Redesigning a minibinder for an SMI1 / KNR4 family protein

The target was an SMI1 / KNR4 family protein from Pseudomonadota.

Target sequence: MELGARLPHDYRESMKTDNGGEATIEEDDWELYPIKDNSDRKRLARTCNHIIAETKACFGFGNFPHHALAIASNGLGDQMVFLKESEQFKPEVYVWLHETGEIKLLASSFAKLEKL

Starting binder sequence: MSPALEDLARRARERAGDDPDKRRALAELLRILQGYDGPTDPPVYFRAKTLAREIFGGPEAIGALQQ

In silico complex, binder last:
Amino acid sequence: MELGARLPHDYRESMKTDNGGEATIEEDDWELYPIKDNSDRKRLARTCNHIIAETKACFGFGNFPHHALAIASNGLGDQMVFLKESEQFKPEVYVWLHETGEIKLLASSFAKLEKL
Amino acid sequence: MSPALEDLARRARERAGDDPDKRRALAELLRILQGYDGPTDPPVYFRAKTLAREIFGGPEAIGALQQ
Repeated sequence: MELGARLPHDYRESMKTDNGGEATIEEDDWELYPIKDNSDRKRLARTCNHIIAETKACFGFGNFPHHALAIASNGLGDQMVFLKESEQFKPEVYVWLHETGEIKLLASSFAKLEKL
Repeated sequence: MSPALEDLARRARERAGDDPDKRRALAELLRILQGYDGPTDPPVYFRAKTLAREIFGGPEAIGALQQ
């Protein structure tokens, strides 16, 4: 499965600088899924497209929206997501809450998160 | 248990060796794998990933758990 839409610019630049890692917002820690990185041989050998694979796994959860792309996990089942609109993912960062299927706005953009 | 999960279990046993922290993680991981039918239950899926990371030190197990 390919994305079919452009990722937000601030997110792309952040992952190019430091692929994966952790981000925090409002005292909540999130482990960021890596994205495909062709910048060198070591990165290519280690990068599967984790956001694609993890998003595919999330579709098995039953309530996960088909227009969502999972970019991080809090380790409890909740997903940090971008939502697709036409040929772009919206810049807003949302949380998908696994117990209820609820989608809530988490930040106005990825740049608002404190990446560690 | 699928061939991918059997391979995961074998590799996890080899990696844990005699390390007591990894042996504890291994015991719980193997229990999860016995009934594992893919990523259908978020807490179980993410617990399995955490345990595998404690054993392997990296993301080696993720592909097997995503099937």

Every structure and binding outcome here was computed, not measured in an experiment.

Binding with Tyr45→Arg and Lys49→Leu, both in the binder's third helix, was predicted to worsen. In the starting design, which served as the baseline, Tyr45 hydrogen-bonded to target Glu54 and rested against target Phe61, while Lys49 formed a salt bridge with the same glutamate. The mutant had no reliable placement on the target, perhaps because it gave up both an aromatic ring and a well-placed charge.

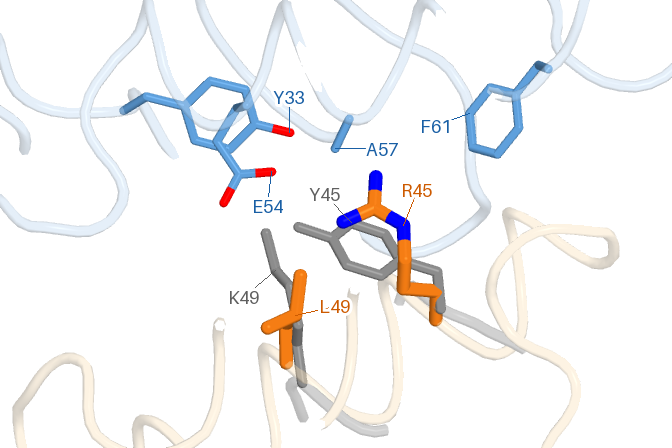
Tyr45→Arg and Lys49→Leu near target Tyr33, Glu54, Ala57 and Phe61, with old side chains gray, new ones orange and target residues blue. Dashes in these pictures mark polar contacts in a single prediction; the description keeps to bonds found in a majority of the models.

I'd call the mutant with Thr40→Met, Asp41→Leu and Tyr45→Ile a predicted loser for binding. Binder loop residues Thr40 and Asp41 had only grazed target Phe61, and the greasier mutant yielded no trustworthy complex. Isoleucine cannot supply the tyrosine's hydrogen bond to target Glu54, although the loop replacements may have contributed too.

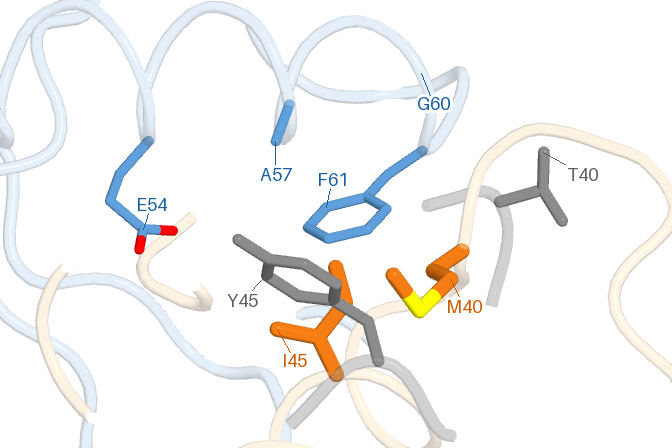
Tyr45→Ile and Thr40→Met, overlaid on the baseline pose, near target Glu54, Gly60 and Phe61.

When Pro39→Ser, Pro43→Glu and Gln66→Asn went into the binder, predicted affinity fell. Pro39 had leaned on target Ala57 and Pro43 on target His98, while Gln66, in the fourth helix, touched target Ala53 and hydrogen-bonded to target Glu54. The new contacts were uncertain. Removing prolines can loosen a backbone, and the shorter asparagine may have lacked glutamine's reach.

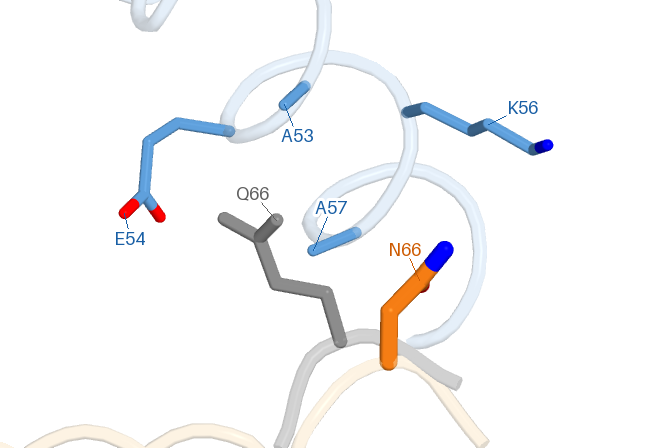
Gln66→Asn, overlaid on the baseline pose, near target Ala53, Glu54 and Ala57.

Modelled binding with Pro42→Val, Pro43→Asn and Arg53→His worsened. Early in the binder's third helix, Pro42 had nestled against target Phe61, Gly77 and His98, with Pro43 alongside. Farther along, Arg53 paired with target Glu31. The mutant found no clear position, plausibly because the compact proline pair was gone and a mostly uncharged histidine is a poor substitute in a salt bridge.

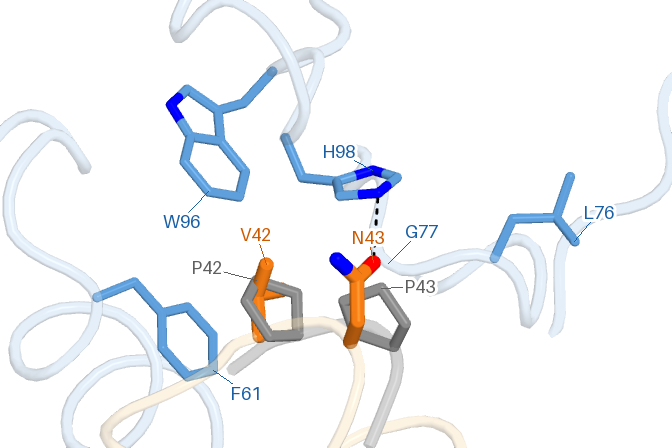
Pro42→Val and Pro43→Asn beside target Phe61, Gly77, Trp96 and His98.

I'd call Pro42→Leu, Phe46→His and Lys49→His a losing combination for predicted binding. Binder Phe46 had lain against target Phe61, Ser73, Gly77 and Gln79, so these replacements altered contacts on successive turns of the third helix. No dependable arrangement emerged, and the cost of changing the packing could not be separated from that of removing the lysine's charge.

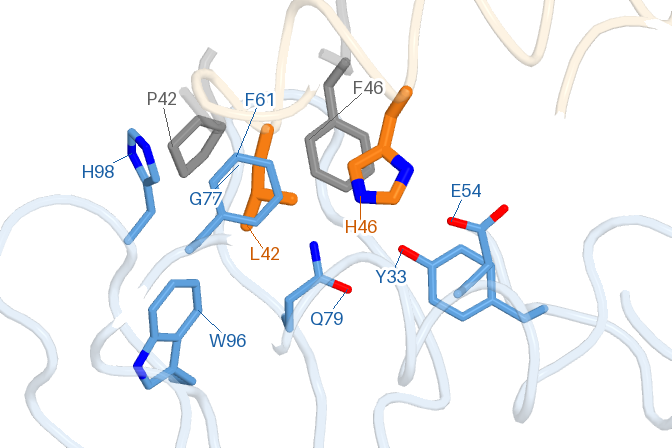
Phe46→His and Pro42→Leu among target Phe61, Gly77, Gln79 and His98.

With Pro42→Asp, Lys49→Asn and Ile62→His in the binder, computed affinity dropped. Ile62, in the fourth helix, had only brushed target Glu54. The mutant's placement was unresolved, but the other replacements offered likelier explanations: aspartate brought a charge to a position beside target Phe61, and asparagine could not form a salt bridge with target Glu54.

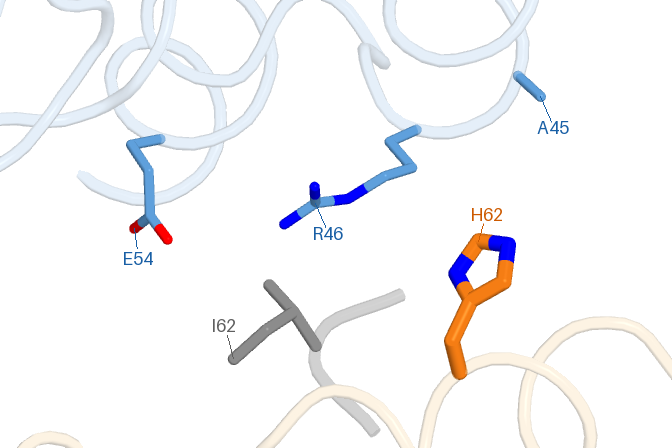
Ile62→His, overlaid on the baseline pose, near target Ala45, Arg46 and Glu54.

Binding with Tyr45→Glu, Lys49→Arg and Gln66→Arg was predicted to weaken. All three original binder residues had engaged target Glu54, and the mutant gave no credible contacts to compare. Glutamate at position 45 may have been repelled by that acid, and the arginines, despite their complementary charge, did not rescue the combination.

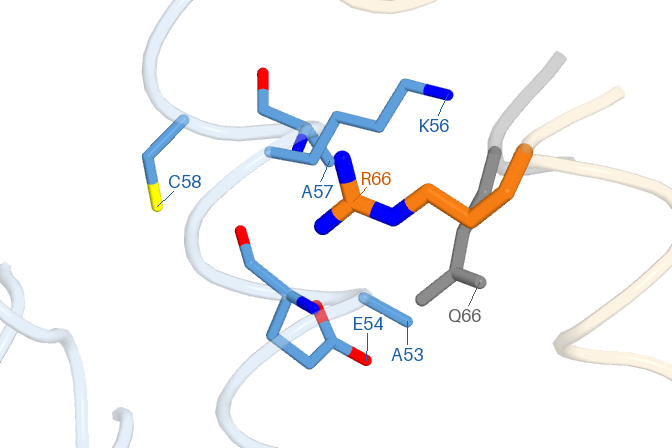
Gln66→Arg, overlaid on the baseline pose, near target Ala53, Glu54, Lys56 and Ala57.

I'd count Pro39→Tyr, Lys49→Val and Gln66→Lys as a loss for modelled binding. A bulky ring replaced the loop proline beside target Ala57, and valine removed the charge that had paired with target Glu54. Where this mutant would sit was unclear, but a lysine at binder position 66 apparently could not compensate.

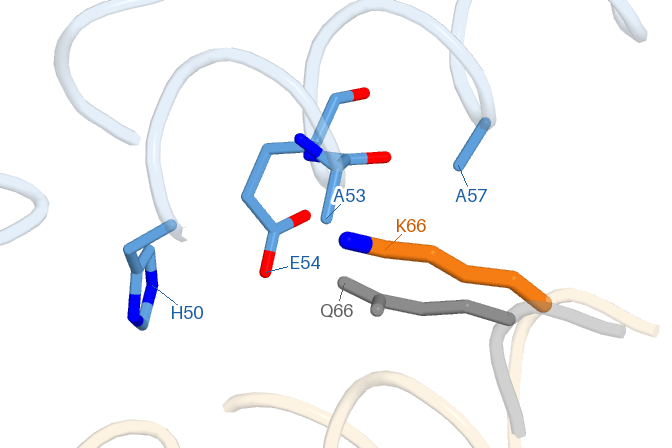
Gln66→Lys beside target His50, Ala53, Glu54 and Ala57.

When Phe46→Tyr, Thr50→Asn and Gly63→Ala went into the binder, predicted affinity held about level. Tyr46 gave up the phenylalanine's packing against target Phe61, but hydrogen-bonded to target Tyr33 and Gln79 and lay against target Ser73, Gly75 and Gly77. This suggested that the patch could accommodate a polar group. Binder positions 50 and 63 made no consistent contact before or after. The starting design remained the baseline.

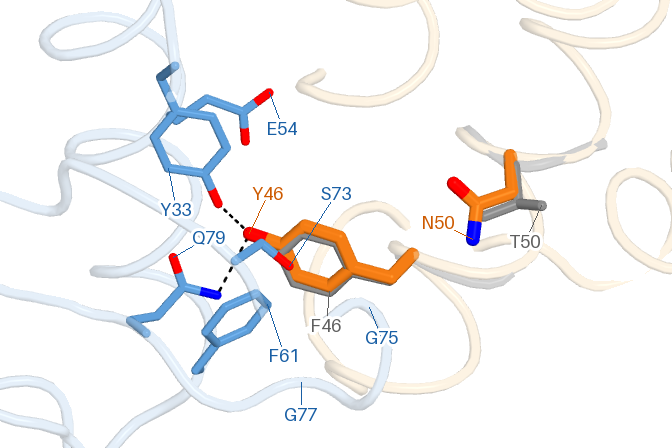
Phe46→Tyr and Thr50→Asn with target Tyr33, Phe61, Ser73 and Gln79.

Computed binding with Asp41→Ile, Phe46→Val and Arg53→Lys worsened. The complex was too uncertain to read, but valine was probably too short to span the patch around target Ser73 and Gln79, and its side chain could offer no hydrogen bonds. Lysine kept the charge that had attracted target Glu31, though with less reach than arginine.

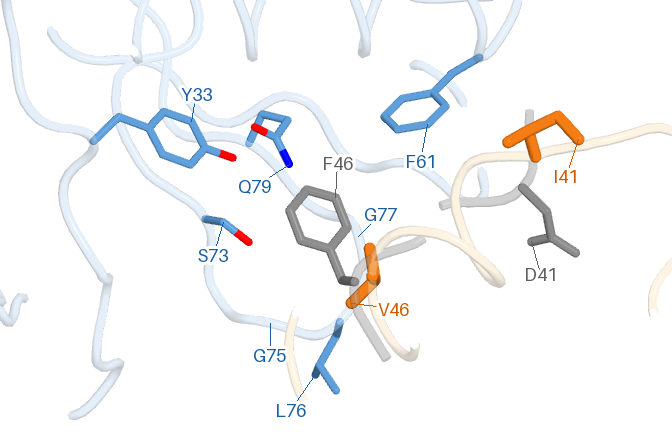
Phe46→Val and Asp41→Ile, overlaid on the baseline pose, near target Phe61, Ser73 and Gln79.

I'd call Pro42→Trp with Pro43→Thr a loser for predicted binding. Only the binder's proline pair changed this time, which was enough to leave it without a convincing fit. Tryptophan may have been too large for the space beside target Phe61, Gly77 and His98, or the helix may have depended on the prolines to shape its first turn.

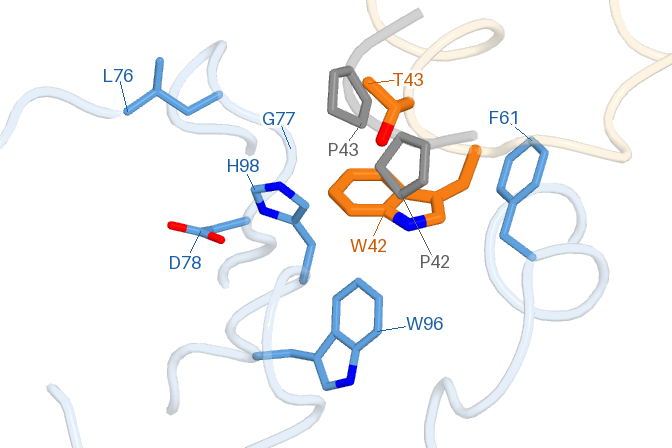
Pro42→Trp and Pro43→Thr beside target Phe61, Gly77, Trp96 and His98.

When Asp37→Glu and Gly63→Pro went into the binder, predicted affinity rose. Loop position 37 made no lasting target contact in either form. In the fourth helix, Pro63 now pressed against target Cys48, where glycine had offered no stable contact, although binder Gln66 lost its packing against target Ala53. Proline's added nonpolar surface and rigidity seemed the likelier cause of the gain, but neither replacement was tested alone. This mutant became the baseline.

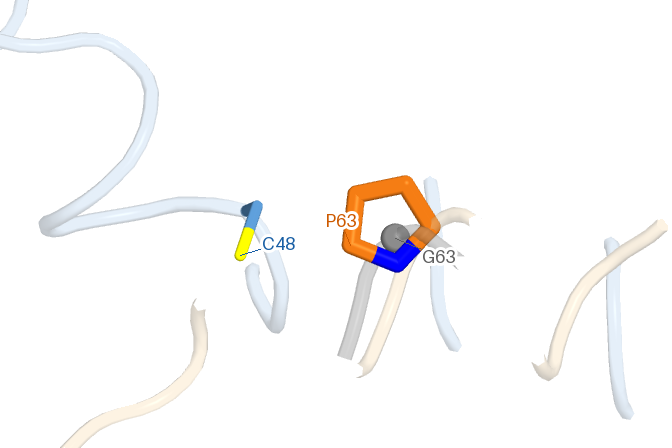
Gly63→Pro beside target Cys48.

Binding with Glu6→Gln and Gln66→Tyr was predicted to worsen sharply. In the new baseline, Glu6 in the binder's first helix had no regular partner on the target, and Gln66 only skimmed target Cys48, Ala53, Glu54 and Ala57. The mutant could not be placed reliably, and those faint contacts did not explain so large a drop.

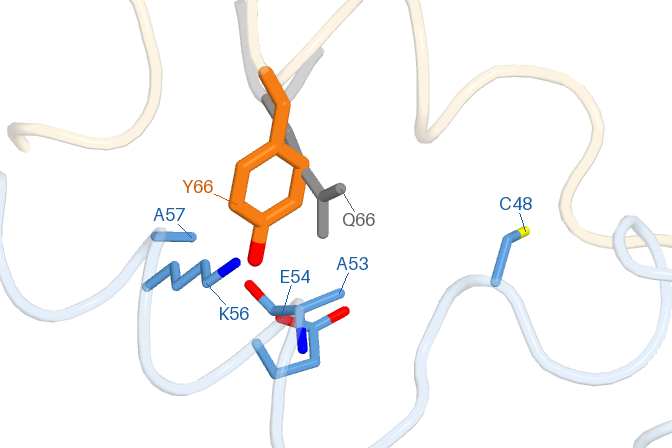
Gln66→Tyr, overlaid on the baseline pose, near target Cys48, Ala53, Glu54 and Ala57.

I'd call Phe46→Glu, Ala64→Pro and Gln66→Tyr a big winner for predicted binding. Binder Glu46 traded the phenylalanine's packing for hydrogen bonds to target Ser73 and Gln79 and contact with target Gly75. A carboxylate is a natural acceptor for serine's hydroxyl and glutamine's amide. Binder Tyr66 lay along target Ala53, Glu54 and Ala57 and hydrogen-bonded to that glutamate, with the small alanines presumably leaving room for its ring. Pro64 had no persistent contact. Elsewhere, binder Lys49 gained packing against target Glu54, while binder Arg53 lost its salt bridge to target Glu31.

The same Tyr66 had just appeared in a much poorer mutant, so its value may have depended on its companions, and no single replacement could take the credit. All three were carried into the new baseline.

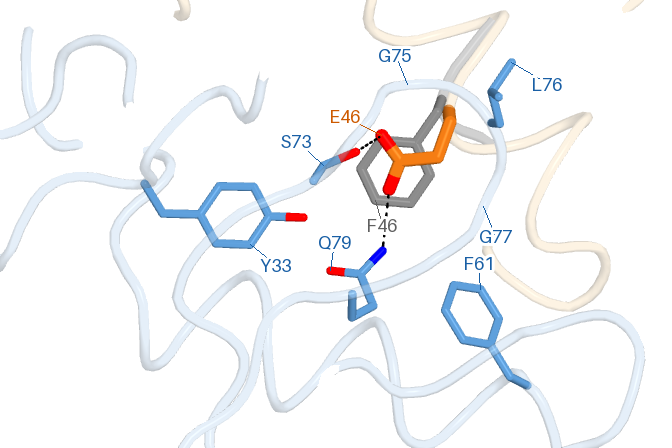
Phe46→Glu among target Tyr33, Phe61, Ser73, Gly75 and Gln79.

With Arg53→Val and Pro63→Asp in the binder, modelled affinity fell steeply. Arg53 had by now been only marginally in touch with target Glu31 and Asn49, whereas Pro63 sat against target Cys48. Exchanging that nonpolar ring for a charge was a plausible cause, but the mutant's geometry was uncertain, and losing the arginine could also have mattered.

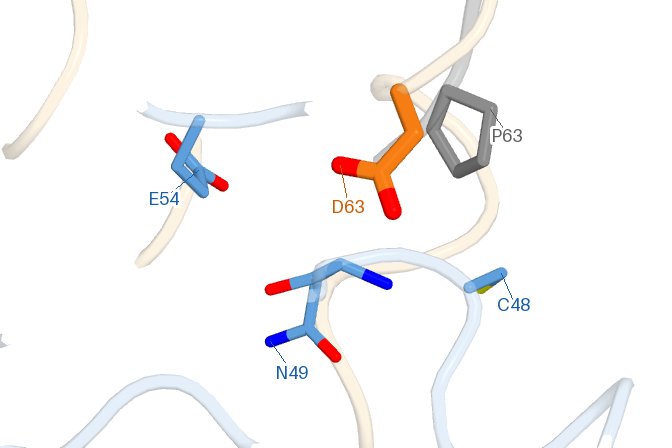
Pro63→Asp, overlaid on the baseline pose, near target Cys48, Asn49 and Glu54.

Predicted binding with Asp41→Pro and Glu46→Arg became far worse. Binder Glu46 had hydrogen-bonded to target Ser73 and Gln79, and arginine is longer, oppositely charged and a hydrogen-bond donor. That mismatch may explain why no believable complex emerged. Asp41 had hardly touched target Phe61, though a proline there could have distorted the binder's loop.

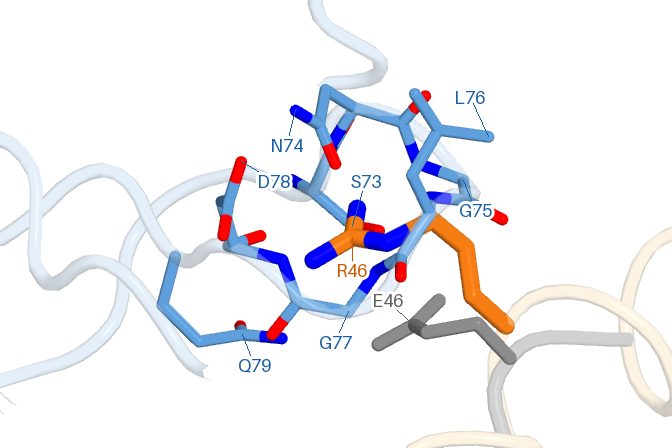
Glu46→Arg, overlaid on the baseline pose, near target Ser73, Gly75 and Gln79.

I'd count Thr40→Ser, Glu46→Phe and Lys49→Arg as a heavy loss for computed binding. Thr40 had been peripheral, but binder Lys49 had hydrogen-bonded to target Tyr33 as well as pairing with target Glu54, an arrangement that arginine's broader tip might not fit. Restoring phenylalanine also removed the group that bonded to target Ser73 and Gln79. Phenylalanine had served in earlier baselines, however, and with the new contacts unresolved it could not be blamed alone.

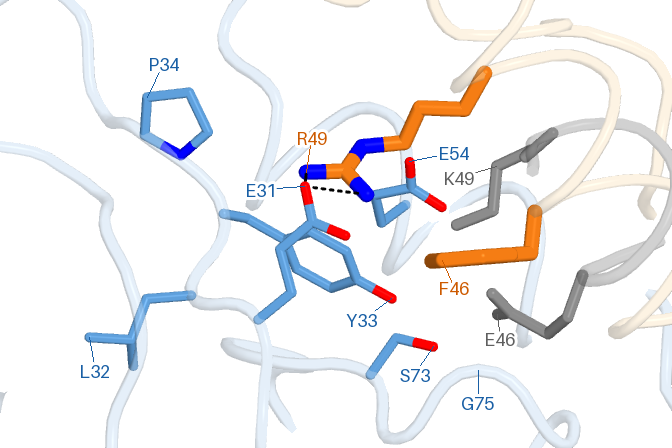
Glu46→Phe and Lys49→Arg with target Tyr33, Glu54, Ser73 and Gly75.

When Tyr45→Glu, Arg53→Lys and Ile62→Pro went into the binder, predicted affinity plunged. Tyr45 had hydrogen-bonded to target Glu54 and packed against target Ala57 and Phe61, while the other two made only glancing contacts. The mutant had no well-defined position. Replacing the ring with an acid beside target Glu54 probably hurt, and another proline may have strained the binder's fourth helix.

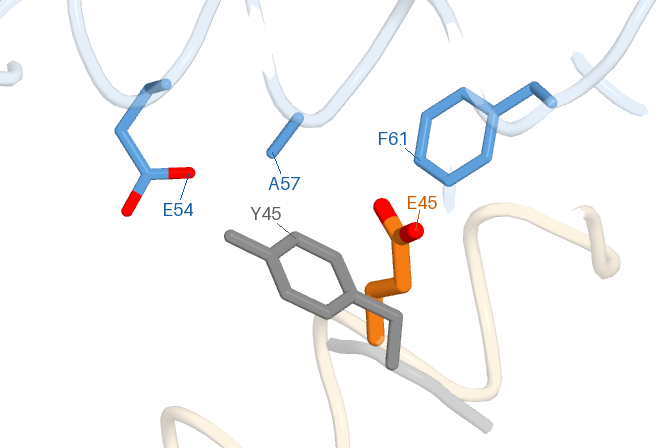
Tyr45→Glu, overlaid on the baseline pose, near target Glu54, Ala57 and Phe61.

The best design overall carried Asp37→Glu, Phe46→Glu, Gly63→Pro, Ala64→Pro and Gln66→Tyr. It was predicted to bind far better than the starting design, with a confidently modelled interface.

Final binder sequence: MSPALEDLARRARERAGDDPDKRRALAELLRILQGYEGPTDPPVYERAKTLAREIFGGPEAIPPLYQ

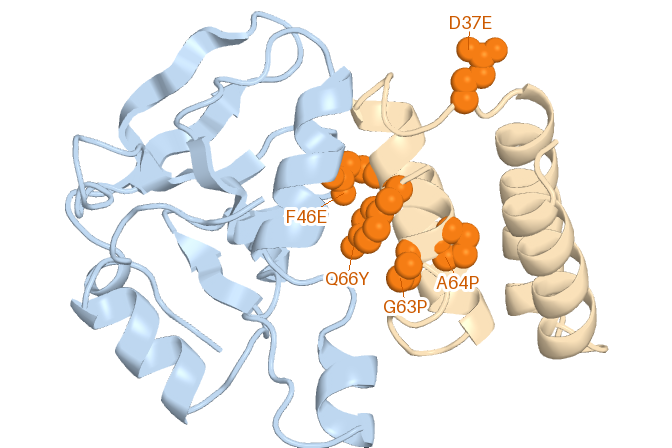
The whole final complex, with the target pale blue, the binder pale orange and side chains that differ from the start as orange spheres.

The predictions favored a binder that surrounded target Glu54 with partners: a lysine at position 49 for the salt bridge, and tyrosines at 45 and 66 that donated hydrogen bonds while their rings covered target Ala53, Ala57 and Phe61 between them. At binder position 46, the preferred combination offered glutamate to target Ser73 and Gln79, although phenylalanine and tyrosine were both accommodated earlier.

Around those polar contacts, the models favored compact, rigid, nonpolar side chains. Binder Pro39 met target Ala57, Pro42 fitted against target Phe61, Gly77, Trp96 and His98, and Pro43 shared that histidine. Binder Pro59 lay against target Arg46, Cys48 and Asn49, with Pro63 also on the cysteine. The salt bridge to target Glu31 was absent from the best design, though no mutant that replaced binder Arg53 fared well.

Because replacements always came in groups, the warnings remained inferences. The predictions argued against replacing binder Tyr45 or Lys49, even with arginine, against swapping out the prolines at 39, 42, 43 and 63, and against putting valine, histidine or arginine at position 46.